The target is a four-helix bundle protein from Anaerolineae, possibly one domain of a larger protein. The binding site spans two helices and the loop between them.

Target sequence: MAKGDELEDRLIDFAVAVLDLCDKLPPTAAGRHVEDQLLRSGTAPAPHYSEARSAESKRDFVHKLRLALKEMNESKVWLKIVVRRNMAPVDEASALLTESQELARILYASIQTTQGRRPNSSDH

The binder is a nanobody, numbered sequentially along its chain. Starting sequence: QVQLQESGGGLVQAGGSLRLSCAASGSISSFFSMDWDRQAPGKQRELVATISNRGKIKYADSVKGRFTISRDNAKNTVYLQMNSLKPEDTAVYYCNALLLLAGGETIRYWGQGTQVTVSS

On the target, the site mixes charged residues (Asp23, Arg32, Asp36, Arg40) with nonpolar ones (Leu19, Pro27, Leu39). Nothing here is measured: all structures and effects are computed predictions. Each mutant is compared with its parent, the best design so far, and mutations are always in the binder.

Problem: If Leu98 to Ala goes into CDR3, is the complex predicted to be more or less stable?

Solution: Less stable. Leu98 only grazes the target's Asp36 and Leu39, yet the mutant cannot be placed reliably. The larger side chain may help support the loop.

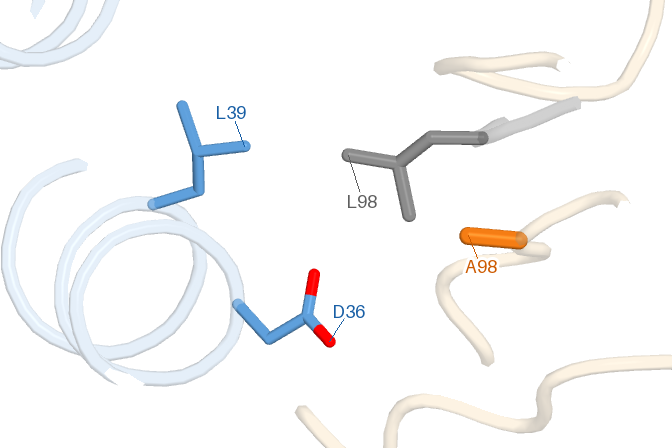
Leu98 to Ala near the target's Asp36 and Leu39, with the old side chain gray, the new one orange and target residues blue. Each close-up shows one of several predicted models, with close polar atoms joined by dashes; the text goes by what most predictions agree on, which may be fewer bonds.

Problem: With Asp35 to His in CDR1, is the mutant predicted to be a stronger or a weaker binder than the parent?

Solution: Much weaker. Asp35 forms a salt bridge with the target's Arg32, and the mutant has no dependable binding position. Losing the negative charge is the likely cause.

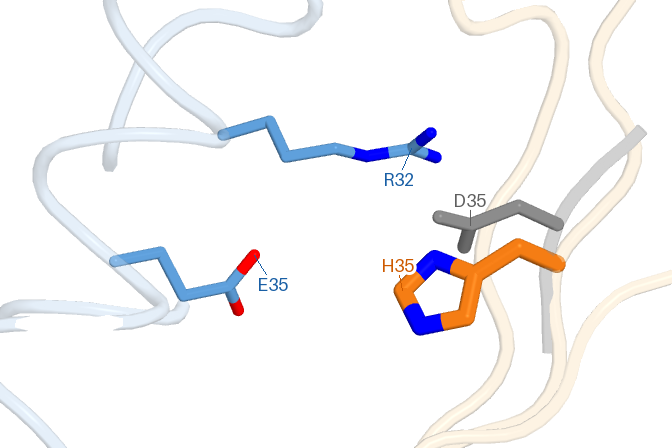
Asp35 to His, with the target's Arg32 and Glu35.

Problem: Is the CDR2 mutant Lys56 to Ile expected to bind less well than the parent?

Solution: No, better. Lys56 rests against the target's Asp23 without forming a salt bridge. Isoleucine keeps that contact, while the binder's Lys58 stops packing on Asp23. A compact, uncharged side chain may do the job at less cost than a flexible, charged one. This mutant becomes the parent.

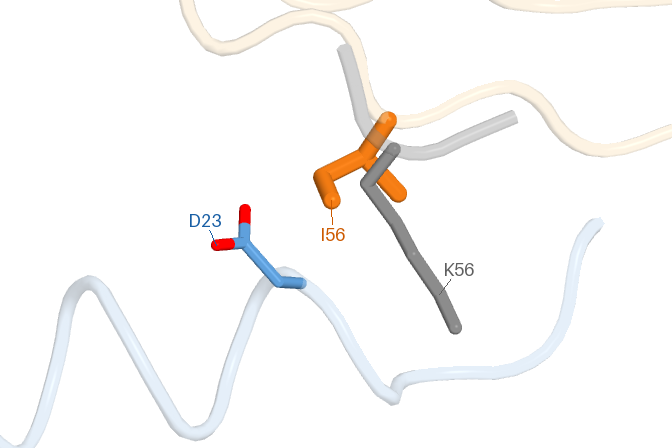
Lys56 to Ile, with the target's Asp23.

Problem: Would Arg108 to Lys in CDR3 disrupt predicted binding?

Solution: Yes, severely. Arg108 makes a salt bridge with the target's Asp36 and lies against Arg32 despite their like charges. The lysine mutant yields no trustworthy arrangement. Arginine's flat guanidinium group can stack on another arginine, which may be what lysine lacks.

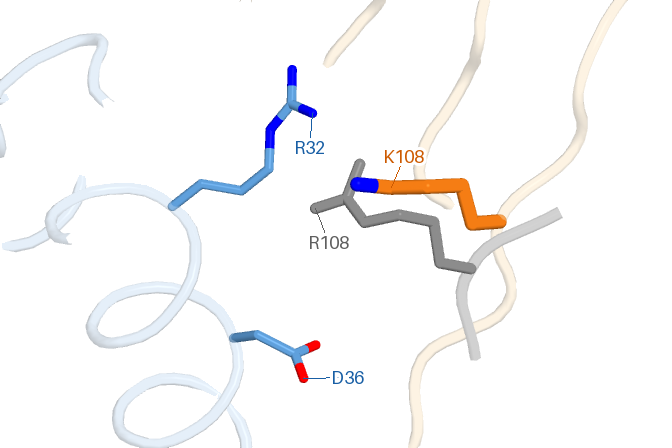
Arg108 to Lys, with the target's Arg32 and Asp36.

Problem: Following Gly103 to Ala in CDR3, how does predicted binding compare with the parent's?

Solution: It is worse. Gly103 brushes the target's Ala44 and Pro47. Alanine also reaches His48, and the binder's Lys58 regains its packing on Asp23. These contacts do not explain the decline.

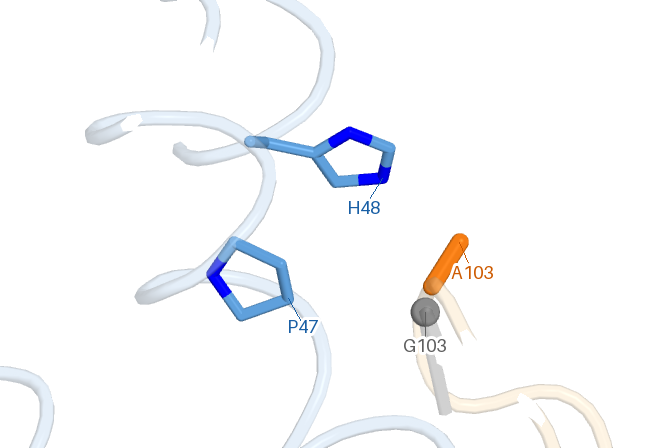
Gly103 to Ala, with the target's Pro47 and His48.

Problem: With Gly104 to Ala in CDR3, is the modelled complex more or less stable?

Solution: Less stable. Gly104 lightly touches the target's Leu39, Arg40, Thr43 and Ala44. Alanine presses more firmly on Arg40, Thr43 and Ala44, and the binder's Phe32 gains contact with Glu35. The added packing may be outweighed by the loss of glycine's backbone freedom.

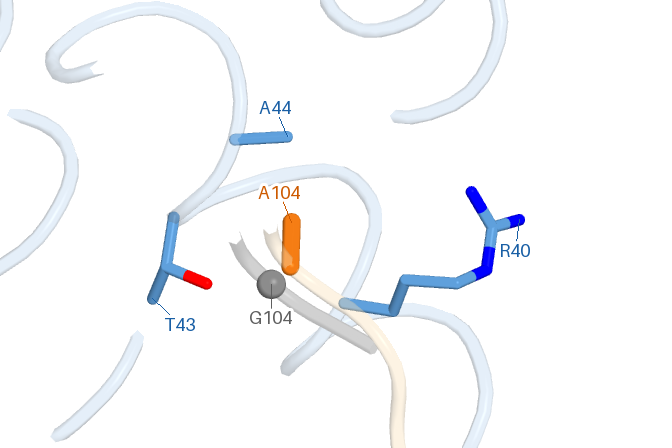
Gly104 to Ala, with the target's Arg40, Thr43 and Ala44.

Problem: Does Arg108 to Tyr give a stronger or a weaker predicted binder?

Solution: A far weaker one. Its position on the target is uncertain. Tyrosine offers a flat face to the target's Arg32 but cannot keep the salt bridge with Asp36. Together with the lysine mutant, this suggests that both shape and charge matter.

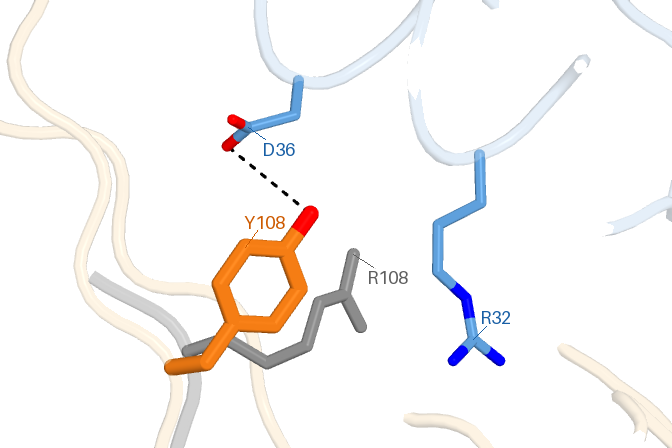
Arg108 to Tyr, with the target's Arg32 and Asp36.

Problem: Is the CDR3 mutant Thr106 to Glu predicted to bind less well than the parent?

Solution: Yes, far less well. Thr106 skims the target's Asp36 and Arg40, while the mutant finds no convincing fit. Glutamate could in principle pair with Arg40, but repulsion from Asp36 or its extra length may dominate.

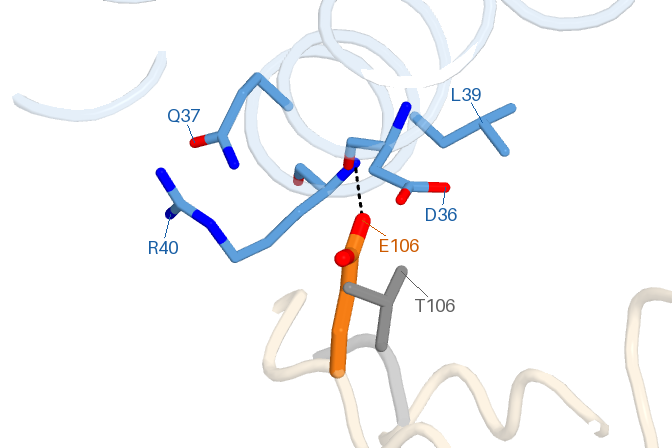
Thr106 to Glu, with the target's Asp36, Gln37, Leu39 and Arg40.

Problem: Is Ile56 to Arg expected to disrupt binding?

Solution: Yes, badly. Ile56 sits against the target's Asp23, so a positive charge looks attractive, but the mutant cannot be positioned with confidence. Lysine also does worse than isoleucine here. Perhaps the binder's Arg54, which pairs with Asp23 in the starting design, and Lys58 already supply enough positive charge.

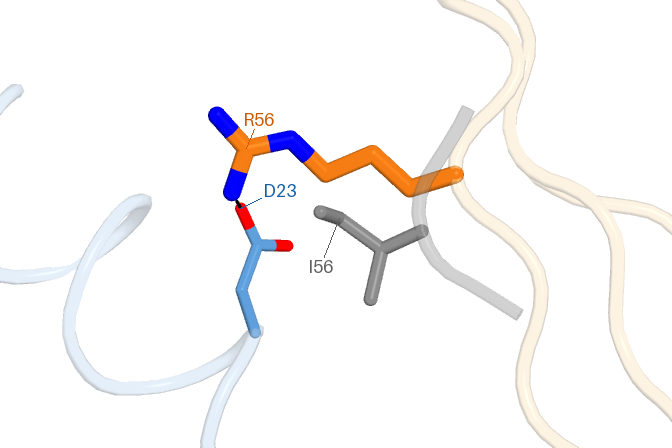
Ile56 to Arg, with the target's Asp23.

Problem: After Thr106 to Ser, how does the mutant compare with the parent in computed binding?

Solution: It binds worse. Serine keeps the faint contacts with the target's Asp36 and Arg40, and the binder's Leu100 now packs against Leu39. The contacts offer no clear reason, though serine may be too small for the space.

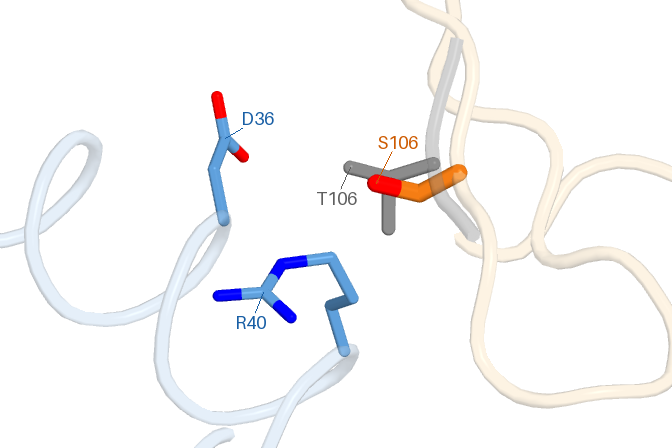
Thr106 to Ser, with the target's Asp36 and Arg40.

Problem: Would Gly103 to Val make the predicted complex more or less stable?

Solution: About equally stable, so the parent stays. Valine extends glycine's light contacts with the target's Ala44 and Pro47 to His48 and Glu51. The binder's Phe32 gains packing on Cys22 and Glu35, and Leu98 on Glu35. Since the smaller alanine does worse, size alone cannot explain this position.

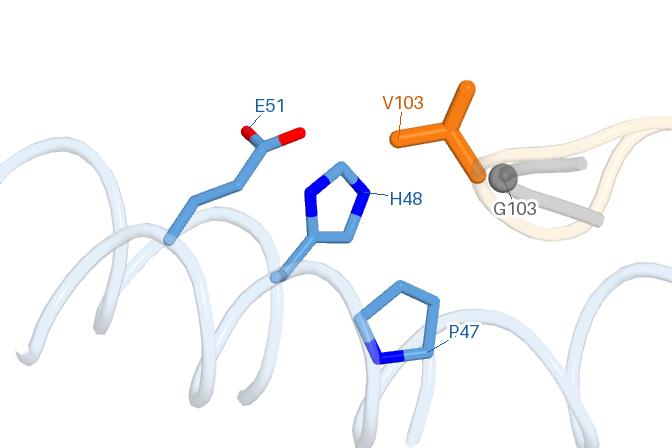
Gly103 to Val, with the target's Pro47, His48 and Glu51.

Problem: Which better describes the CDR3 mutant Asn96 to Asp: a stronger predicted binder or a weaker one?

Solution: A much weaker one. Asn96 just reaches the target's Arg32, and the mutant has no reliable placement. The binder's Asp35 and Asp37 already pair with that arginine, so another acid may crowd too much negative charge together.

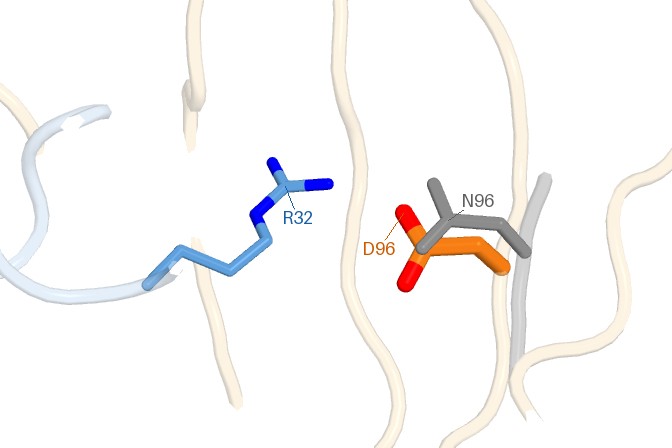
Asn96 to Asp, with the target's Arg32.

Problem: Is the Gly104 to Pro mutant expected to bind less well than the parent?

Solution: Yes, less well. Glycine's light touch along the target's Leu39, Arg40, Thr43 and Ala44 gives way to packing on Ala44. Proline restricts the backbone, so this result, like alanine's, suggests that the loop needs glycine's flexibility or small size.

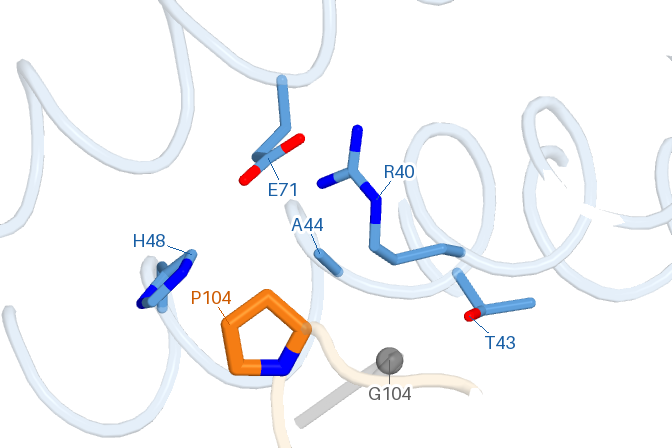
Gly104 to Pro, with the target's Arg40, Thr43, Ala44, His48 and Glu71.

Problem: Would Thr106 to Asn disrupt modelled binding?

Solution: No, it looks undisturbed. In place of threonine's glancing contacts, asparagine hydrogen-bonds to the backbone of the target's Asp36, and the binder's Leu100 packs against Leu39. A neutral polar residue of about threonine's size seems acceptable, but with no clear gain the parent stays.

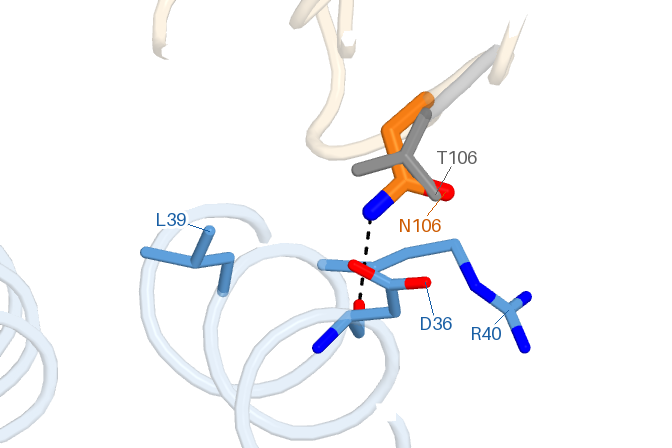
Thr106 to Asn, with the target's Asp36, Leu39 and Arg40.

Problem: Following Phe32 to Tyr in CDR1, how does predicted binding compare with the parent's?

Solution: It is better. Phe32 packs against the target's Leu19 and Leu39. Tyrosine keeps Leu39 but gives up Leu19, while the binder's Leu98 settles onto Asp36. The hydroxyl may suit the polar surroundings, though no hydrogen bond appears that would explain the gain. This mutant becomes the parent.

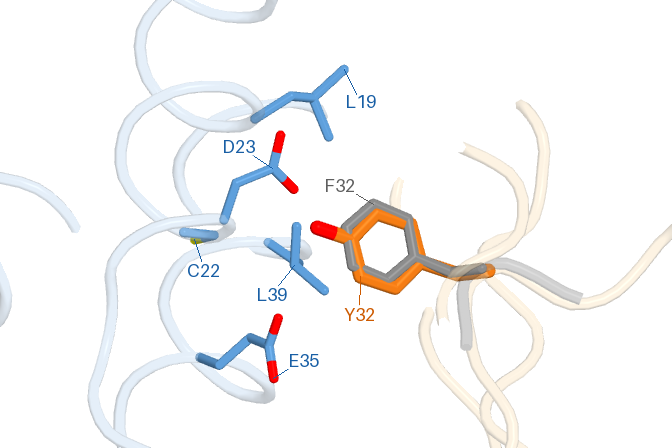
Phe32 to Tyr, with the target's Leu19, Cys22, Asp23, Glu35 and Leu39.

Problem: If Arg108 to Lys goes into this new parent, is the complex predicted to be more or less stable?

Solution: Less stable. Lysine keeps the salt bridge with the target's Asp36 and stays near the like-charged Arg32, but no longer packs against it. The binder also loses the packing of Leu98 on Asp36 and of Thr106 on Arg40. Charge alone again seems insufficient.

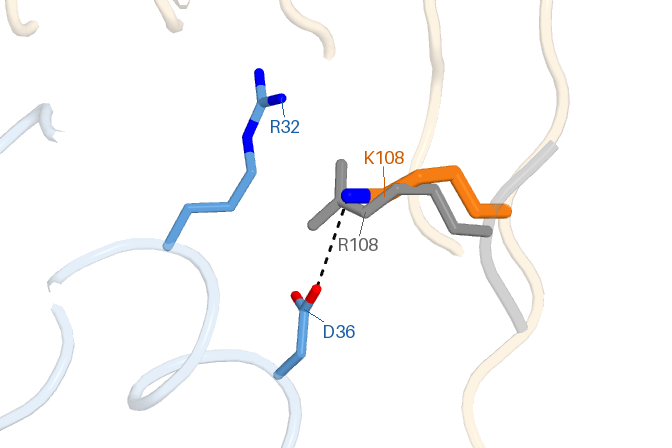
Arg108 to Lys in the Tyr32 parent, with the target's Arg32 and Asp36.

The best design carries Lys56 to Ile and Phe32 to Tyr. It is predicted to bind far better than the starting design, with moderate confidence in the modelled interface.

Final sequence: QVQLQESGGGLVQAGGSLRLSCAASGSISSFYSMDWDRQAPGKQRELVATISNRGIIKYADSVKGRFTISRDNAKNTVYLQMNSLKPEDTAVYYCNALLLLAGGETIRYWGQGTQVTVSS

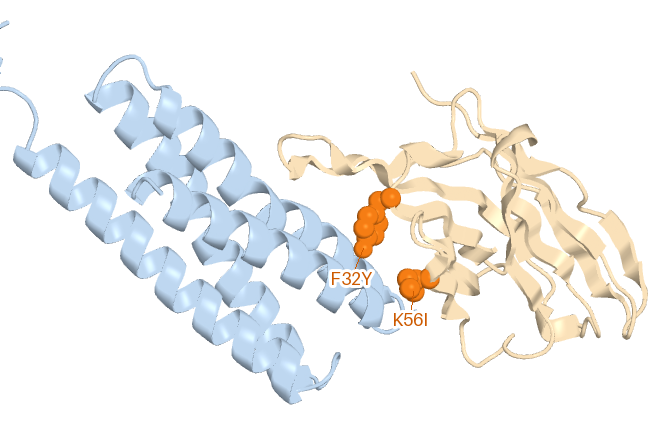
The final complex, with the target pale blue, the binder pale orange and the side chains that differ from the start as orange spheres.

The predictions favor a binder that surrounds the target's Arg32, with salt bridges from Asp35 and Asp37, a hydrogen bond from neutral Asn96, and packing from Leu47 and Arg108. Position 108 does best as arginine, which also pairs with the target's Asp36.

Around the target's Asp23, they favor compact, nonpolar Ile56. Beside it, Arg54 pairs with the target's Asp20 and Asp23, and Lys58 hydrogen-bonds to the backbone of Cys22, Asp23 and Leu25. These two binder residues, like Asp37 and Leu47, are not tested by mutation. Elsewhere the preferences are tyrosine at 32 against the target's Leu39, leucine at 98, glycine at 104, glycine or valine at 103, and threonine or asparagine at 106.

The predictions argue against removing the acid at 35, replacing Arg108, shrinking 98 or 106, and adding charge at 56, 96 or 106, even where an opposite charge on the target lies close by.